The target was an HTH gntR-type domain-containing protein from Peptostreptococcaceae.

Target sequence: MNNVKTDIAYSEIKRKIIHWELAPLSDISEDALQKELDISRTPIREAIKRLEQEGFVYIYPRKGTIVSEITSNLIKSVFEIREVNEPYIFKKNIDKIPRQWLIEMKNNFLKAPKNLDCNKIKRYYIDLDRNLHTTVIKSSDNVFLVNMLMIIYDHDQRIRINISTNDLNYENTIQEHIDIIDAMLLRDIDKVEKIVTKHIRQAKDTAIKNLLL

Starting minibinder sequence: RTVTMTVEDFLRNFRGSSIENPDGDDNVLTFFMWLRDDDGDKMYLFTVTARRNDDGTVDITATVWPSDDGDDDPDDITVTIDVSDEVKRHGF

Computed backbone of the complex, before any changes:
């Protein structure tokens, strides 16, 4: 009962942080969250404690709780973990990924839905990128690795949502994902490892560059 | 087709990553899940779609992506979805 309400509070507060409903450096009101979610104080505080442990909030005794800042050090830390783990996971689990699903993902990268404005097109590609990477990650039998990496992908999503609103270079990102999918369709494990590593390094450089603008 | 998941797993995926249709209905959420068959031997990739109806009920549809090995008939794969009243309480 309290564990279920803690999980619900955790998921809702985390979603608000990722999507910038609770912006970086903004104050978190426990009272407002209790009222909005219809959840008592104890589950809310436990959820916030989990979010602090995952790096989404800072808790200041006697002063309150704020959403963590997106810094160059956060971006570098997120992409370090991705660079070490993702090429390995893609290589190890490549045969589990259905070819027809990869073909559908490739088609989605090649043609965005019609009548999208610039911001909706960027969000479409952010969501496609996340879906490709997390689906491959979740194919792993190593639940400890999956659970840890999903926290990293939540940080990655928060980083990308803000940065990509002003980035017009999504065409290079499209080609990077096509290259990954094509290598996976060929079941070429060495090529997949190499291309995924290159993609992650380029994504890191783009995220840092856009943070400094 | 029947896919089994806990309410918490469903809510986590519903509030997590999804493929959004920008011209689509705000009452529809689509996401991908790896779900183990009822025999527990093999995991399959599903597209899961949740549709909120006008009366506040939620329809769940799951479509399996066939594995490449060709040994499995998609119609023979059985999984179970179980959602509860708590899904409705959380605004879905």
């Amino acid at each position: 009962m309290n564990n279920v309400k803690t999980d619900i509070a955790y998921s809702e507060i985390k979603r608000k942080i990722i999507h910038w409903e609770l912006a970086p450096l903004s104050d978190i009101s426990e009272d407002a969250l209790q009222k909005e979610l219809d959840i008592s104080r104890t589950p809310i505080r436990e959820a916030i404690k989990r979010l602090e442990q995952e790096g989404f909030v800072y808790i200041y005794p006697r002063k309150g709780t704020i959403v963590s800042e997106i810094t160059s050090n956060l971006i570098k830390s997120v992409f370090e973990i991705r660079e070490v783990n993702e090429p390995y996971i893609f290589k190890k689990n490549i045969d589990k990924i259905p070819r027809q699903w990869l073909i559908e993902m490739k088609n989605n990268f090649l043609k965005a839905p019609k009548n999208l404005d610039c911001n909706k097109i960027k969000r479409y590609y952010i969501d496609l990128d996340r879906n490709l990477h997390t689906t491959v990650i979740k194919s792993s039998d190593n639940v400890f690795l999956v659970n840890m990496l999903m926290i990293i992908y939540d940080h990655d999503q928060r980083i990308r949502i803000n940065i990509s609103t002003n980035d017009l270079n999504y065409e290079n990102t499209i080609q990077e994902h096509i290259d990954i999918i094509d290598a996976m369709l060929l079941r070429d494990i060495d090529k997949v490892e190499k291309i995924v590593t290159k993609h992650i390094r380029q994504a890191k450089d783009t995220a840092i560059k856009n943070l400094l603008l | 087709r029947t896919v089994t998941m806990t309410v918490e797993d469903f809510l986590r995926n519903f509030r997590g990553s999804s493929i959004e249709n920008p011209d689509g209905d705000d009452n529809v959420l689509t996401f991908f899940m790896w779900l183990r068959d009822d025999d527990g031997d093999k995991m399959y990739l599903f597209t899961v779609t949740a549709r909120r109806n006008d009366d506040g009920t939620v329809d769940i549809t799951a479509t399996v992506w066939p594995s490449d090995d060709g040994d499995d008939d998609p119609d023979d794969i059985t999984v179970t979805i179980d959602v509860s009243d708590e899904v409705k309480r959380h605004g879905f």

All structures, and the effect of every edit, were inferred from computed predictions rather than measured.

The first design carried F32E, in the binder's second strand, and according to the prediction it held the target no better or worse than the starting design. The phenylalanine had rested against the target's W101, M105 and N131, whereas the glutamate made a hydrogen bond to N131. The polar contact may have offset the lost packing, or the ring may have contributed little. The starting sequence remained the working design.

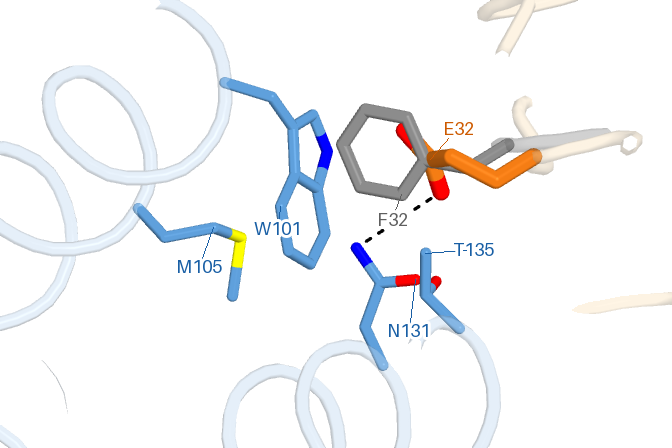
F32E beside the target's W101, M105, N131 and T135, with the old side chain gray, the new one orange and target residues blue. The close-ups each come from a single predicted structure, whose polar contacts are dashed; the text follows the consensus of the predictions, so the two can differ.

The next design combined L45V, in the third strand, with E86Y, in the second helix, and predicted binding fell sharply. L45 had lain against the target's P98, W101 and T135, while E86 had only grazed its V4. The variant could not be placed reliably on the target. A shorter, branched valine might have failed to fill the leucine's space, but the edits could not be separated, and both were dropped.

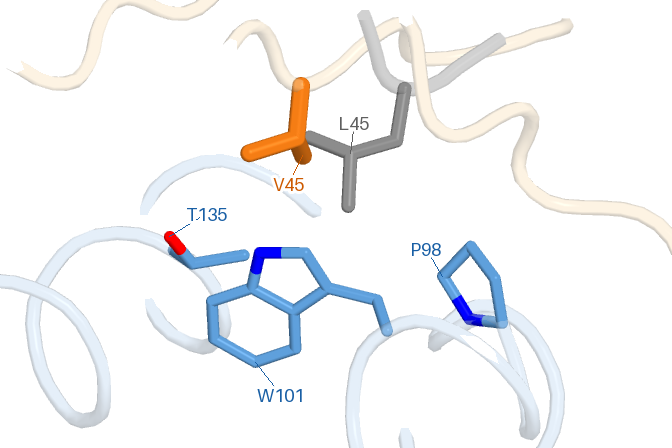
L45V with the target's P98, W101 and T135.

L45F, made alone, was flagged for a large possible loss of affinity. Again no dependable complex emerged, and this time position 45 was solely responsible. Phenylalanine is hydrophobic like leucine but larger and more rigid, so the surface formed by the target's P98, W101 and T135 appeared to demand a particular shape. The leucine stayed.

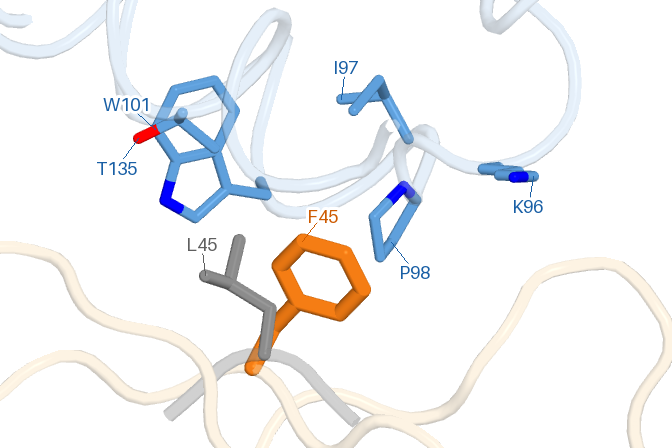
L45F with the target's K96, I97, P98, W101 and T135.

With E8R in the first helix and W34L in the second strand, computed binding moved steeply downward, and neither was kept. E8 had sat near the like-charged target residue D7, which an arginine might in principle have suited. W34 had touched the target's K96, I97, T135, K138 and S139 and hydrogen-bonded to the backbone of T135. Leucine can neither span that surface nor donate a side-chain hydrogen bond, making it the likelier cause, although the edits were not tested apart and the variant's placement was too uncertain to inspect.

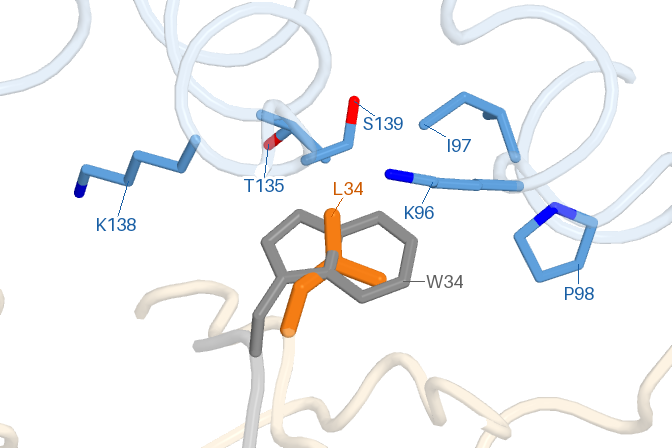
W34L with the target's K96, I97, P98, T135, K138 and S139.

For L45A with E86D, the predicted verdict was strongly destabilizing for binding, and the pair was rejected. No reliable bound arrangement was found. Alanine would remove most of the side chain that had met the target's P98, W101 and T135, probably a greater disturbance than shortening an acid that scarcely reached the target.

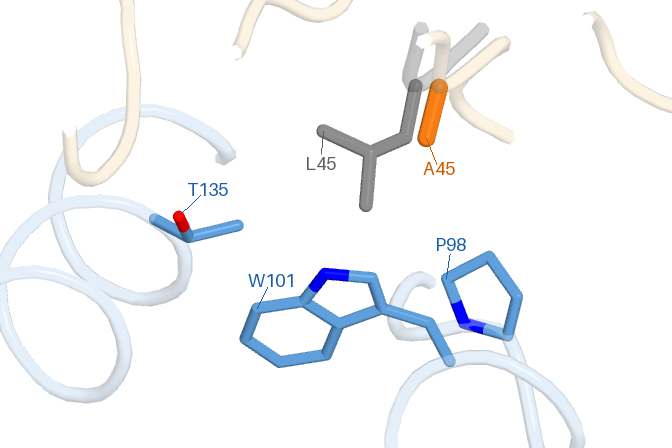
L45A, laid onto the earlier design's pose, with the target's P98, W101 and T135.

The pairing of D23E, in a binder loop, with L45W greatly impaired modelled binding and was also discarded. D23 had only brushed the target's L116, and the new contacts could not be established. Tryptophan may have crowded the leucine's site, although D23E could have contributed. By now, designs with either smaller or larger residues at position 45 had fared badly.

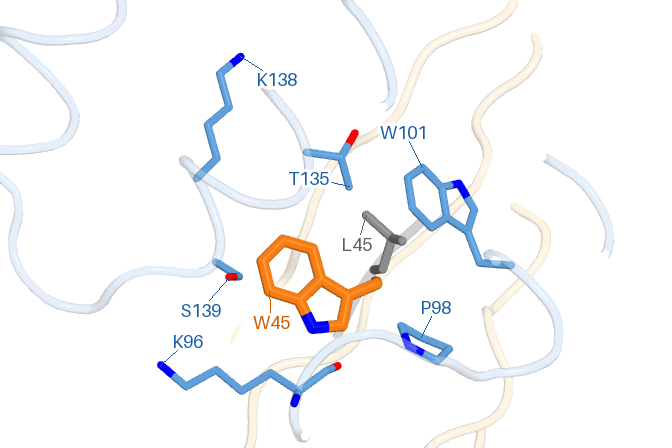
L45W, laid onto the earlier design's pose, with the target's K96, P98, W101, T135, K138 and S139.

R15F, in the first helix, was predicted to make the binder better at holding the target. The binder's arginine had formed a salt bridge with target E12 but had also lain against the target's own R15. The phenylalanine settled against target S11 and E12. Binder L11 gained contact with target D7, and binder E8 was no longer close to that acid. Relief of like-charge pairings and closer packing plausibly outweighed the lost salt bridge, and this became the working design.

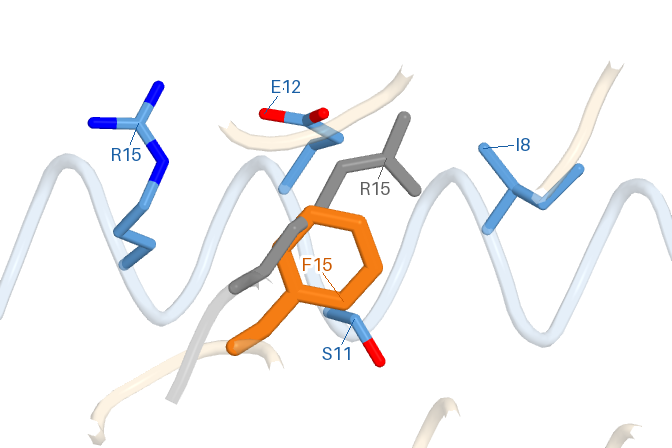
R15F with the target's I8, S11, E12 and R15.

When V7E was added in the same helix, predicted binding went up again, and the edit was kept. The valine had made no consistent target contact, and the glutamate only skimmed the target's V4. Elsewhere, binder F15 lost its contact with target E12, and binder E20 came near the like-charged target D127. These contacts did not explain the gain.

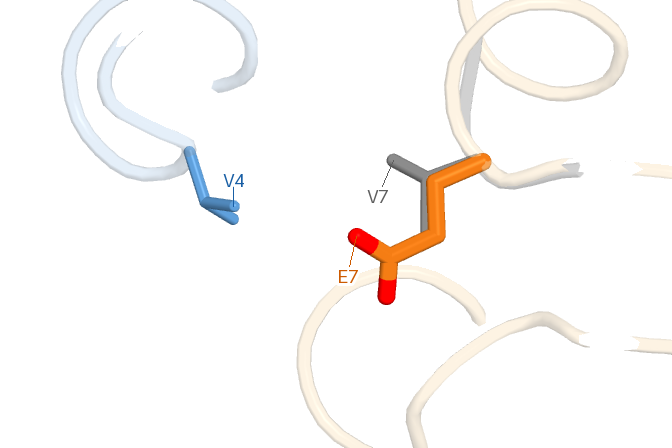
V7E with the target's V4.

G16S in the first helix, together with M43D in the third strand, was flagged as probably leaving affinity unchanged. Serine preserved the glycine's backbone hydrogen bond to target R130. The aspartate gave up the methionine's contact with target S139 and sat near the acidic D141, while binder E20 was no longer close to target D127. The methionine's packing seemed dispensable, but neither edit was adopted.

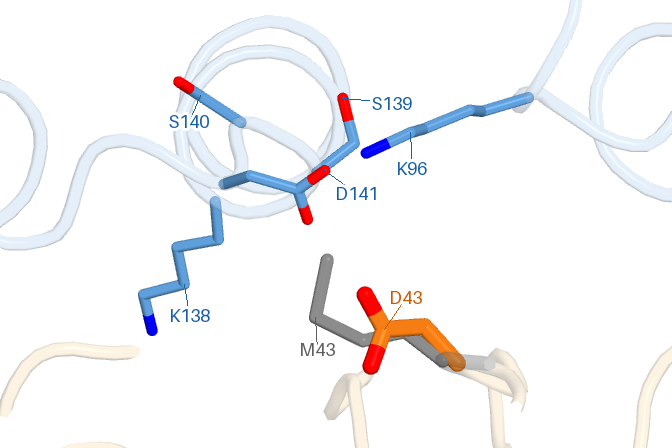
M43D with the target's K96, K138, S139, S140 and D141.

W65F, in a binder loop, moved computed binding in neither direction. Phenylalanine met the same target residues as tryptophan: P98, Q100, W101 and E104. Binder P66 gained contact with Q100, and binder F32 lost contact with target N131. A smaller aromatic ring appeared sufficient here, though the working design kept its tryptophan.

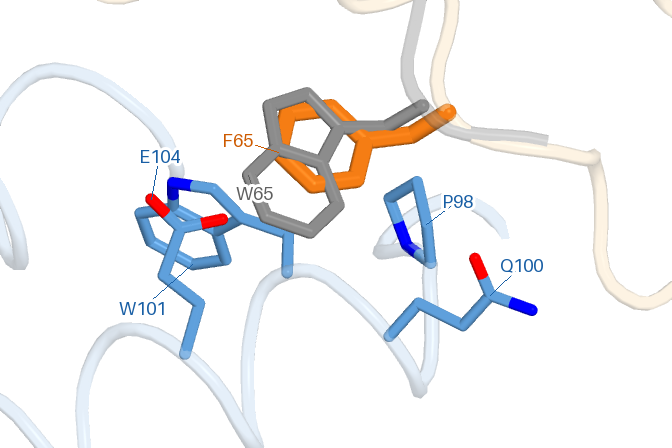
W65F with the target's P98, Q100, W101 and E104.

R12D in the first helix and E86D in the second were together predicted to be neutral for binding and were not retained. R12 had lightly touched the target's K138 and N147, and the aspartate only brushed K138. E86 had by this stage formed a salt bridge with target K5 and leaned on I8; the shorter acid kept the salt bridge alone. This tolerance pointed to L45A as the likelier cause of the earlier loss with E86D.

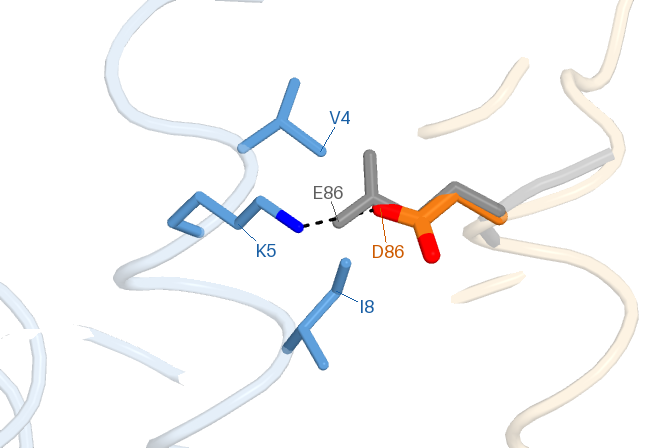
E86D with the target's V4, K5 and I8.

G16S was then examined alone, and it did not shift modelled binding. The backbone hydrogen bond to target R130 faded to a marginal contact, and binder P22 lost contact with target P113. The small side chain seemed tolerable but offered no advantage, so glycine remained.

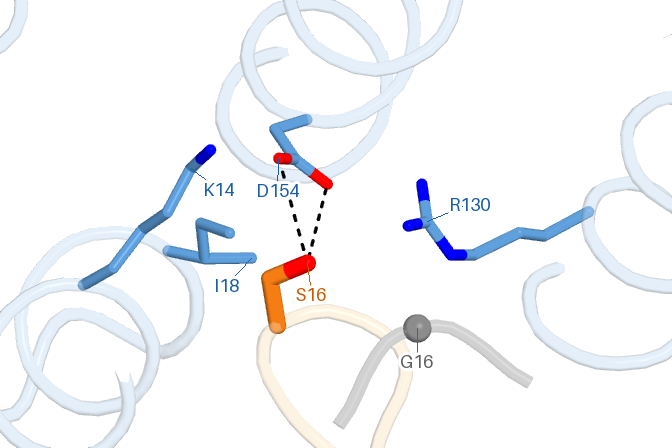
G16S, with the old binder laid onto the new pose, beside the target's K14, I18, R130 and D154.

S17N in the first helix and E20R in the following loop improved the binder's predicted hold on the target. S17 had only grazed the target's R130, N131 and K138, whereas the longer asparagine hydrogen-bonded to R130 and made a backbone hydrogen bond to N131. The arginine removed the like-charge pairing with target D127, though it barely reached that residue or Y124. Binder I19 came to rest against both, and binder F15 regained target E12. New hydrogen bonds, reduced repulsion and added packing could each have helped, so neither edit could take sole credit. Both entered the working design.

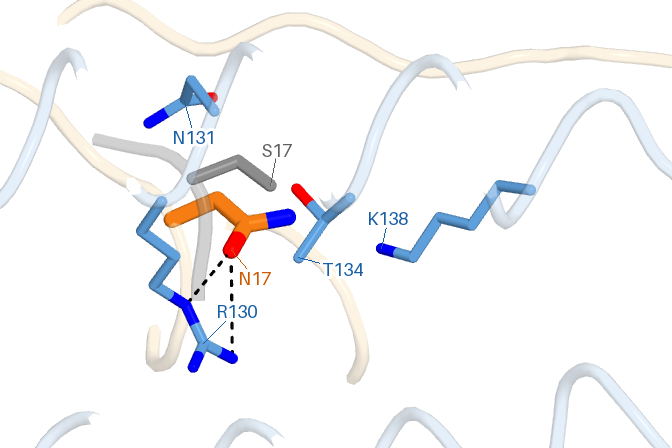
S17N with the target's R130, N131, T134 and K138.

With E7D in the first helix and L45M in the third strand, predicted binding went down, and the pair was set aside. Either acid at position 7 only skimmed target V4, and methionine retained the leucine's contacts with P98, W101 and T135. However, binder W34 exchanged its packing against target T135 for K96, and binder G91 lost a backbone hydrogen bond to target E12. The flexible methionine may have fitted the site while unsettling its neighbour, although E7D was not excluded as a cause.

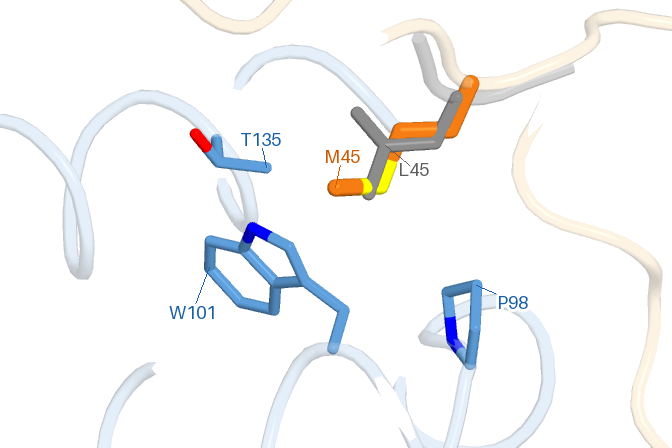
L45M with the target's P98, W101 and T135.

D23F, in the loop after the first helix, was flagged for a large possible drop in affinity. In the working design, D23 lay against the target's P113 and K114 and hydrogen-bonded to the backbone of K114 and N115. Phenylalanine, whose side chain cannot make such bonds, found no stable contact. The binder shifted, and although its W34 gained target K96, its N13 lost a hydrogen bond to K138 and its F15 left S11 and E12. The aspartate thus appeared to anchor the wider interface, and it was retained.

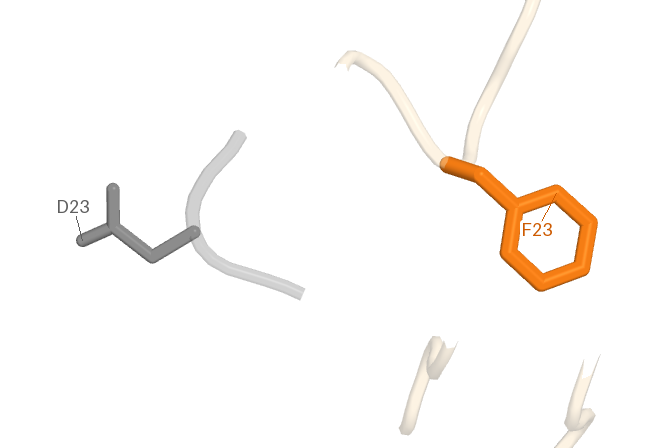
D23F, with the old binder laid onto the new pose and no target residue close enough to be drawn.

For the loop edit W65K, the direction of computed binding was downward. Lysine still touched the target's P98 and W101 and formed a salt bridge with E104, but it lost Q100, and binder P22 lost its packing and backbone hydrogen bond with target N115. Since phenylalanine had been tolerated, this surface seemed to prefer a flat ring to a complementary charge. The edit was rejected.

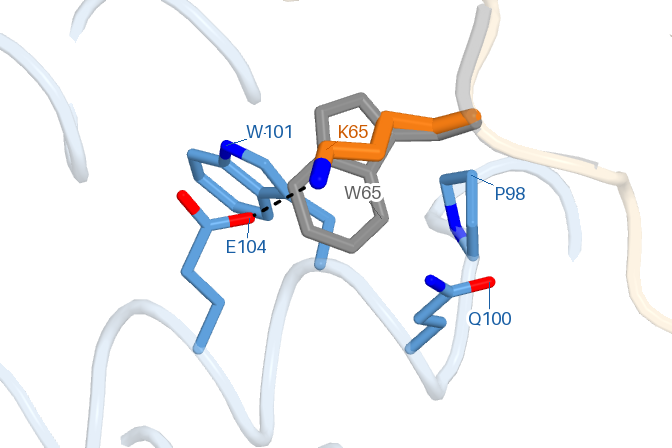
W65K with the target's P98, Q100, W101 and E104.

E7A and E86D, in the first and second helices, were jointly judged neutral for predicted binding and were not carried forward. Alanine lost the faint contact with target V4, and aspartate again kept the salt bridge to K5 without reaching I8. The earlier gain from V7E therefore seemed not to depend on the glutamate's charge.

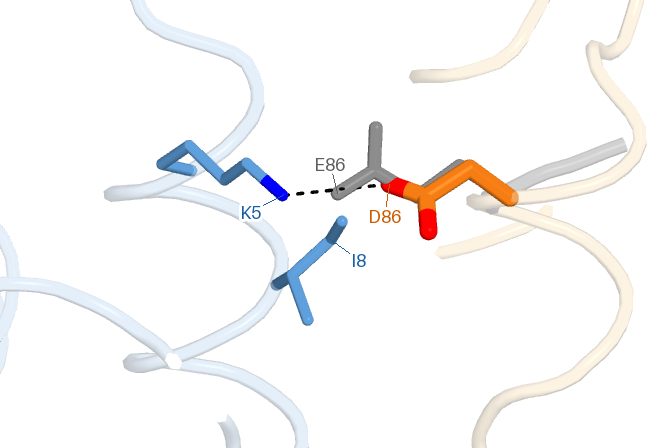
E86D with the target's K5 and I8.

G16S with M43R, in the first helix and third strand, did not appreciably move modelled binding. Serine kept the backbone hydrogen bond to target R130. Arginine retained contact with target S139, hydrogen-bonded to the backbone of K138, S139 and S140, and formed a salt bridge with D141, but it also approached the positively charged K96. Repulsion or the cost of shedding water may have cancelled the gains, though the similar result with aspartate suggested a position that mattered little. The working design was unchanged.

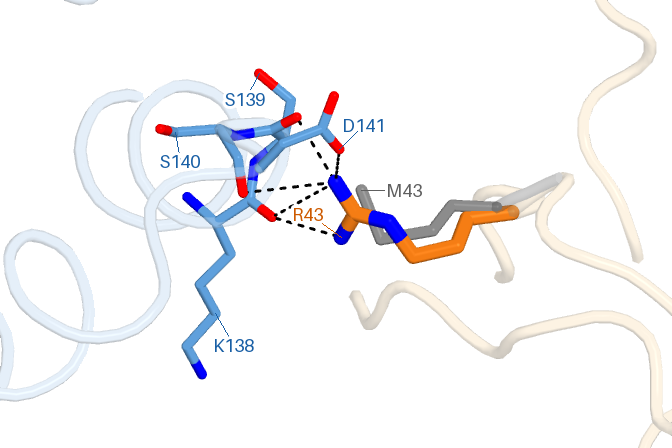
M43R with the target's K138, S139, S140 and D141.

The best design overall carried V7E, R15F, S17N and E20R. It was predicted to bind far better than the starting design, with a confidently modelled interface.

Final sequence: RTVTMTEEDFLRNFFGNSIRNPDGDDNVLTFFMWLRDDDGDKMYLFTVTARRNDDGTVDITATVWPSDDGDDDPDDITVTIDVSDEVKRHGF

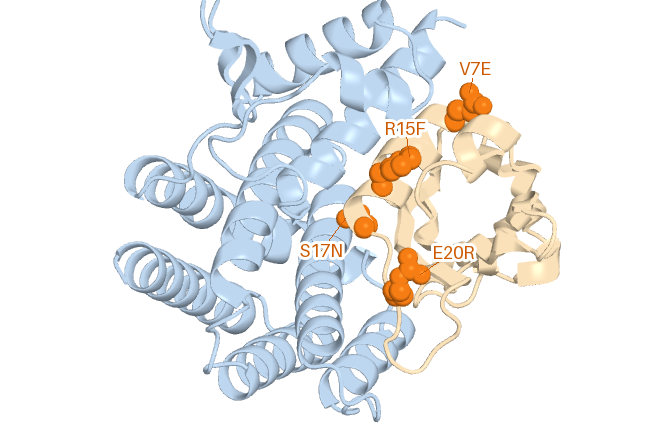
The whole final complex, with the target pale blue, the binder pale orange and side chains that differ from the start as orange spheres.

Taken together, the predictions favored leucine at binder position 45, against the target's P98, W101 and T135; an aromatic ring at 65, over P98, Q100, W101 and E104; and aspartate at 23, bonded to the backbone of K114 and N115. They also favored phenylalanine at 15, against target S11 and E12. Evidence from paired edits supported tryptophan at 34, beside target T135, and asparagine at 17, near R130 and N131, together with arginine at 20 in place of an acid near D127. Binder positions 7, 12, 16, 32 and 43 tolerated some substitutions, and either acid at 86 reached target K5. The predictions argued against changing the size or shape of L45, putting a bulky nonpolar residue in place of D23, or trading the ring at 65 for a salt bridge.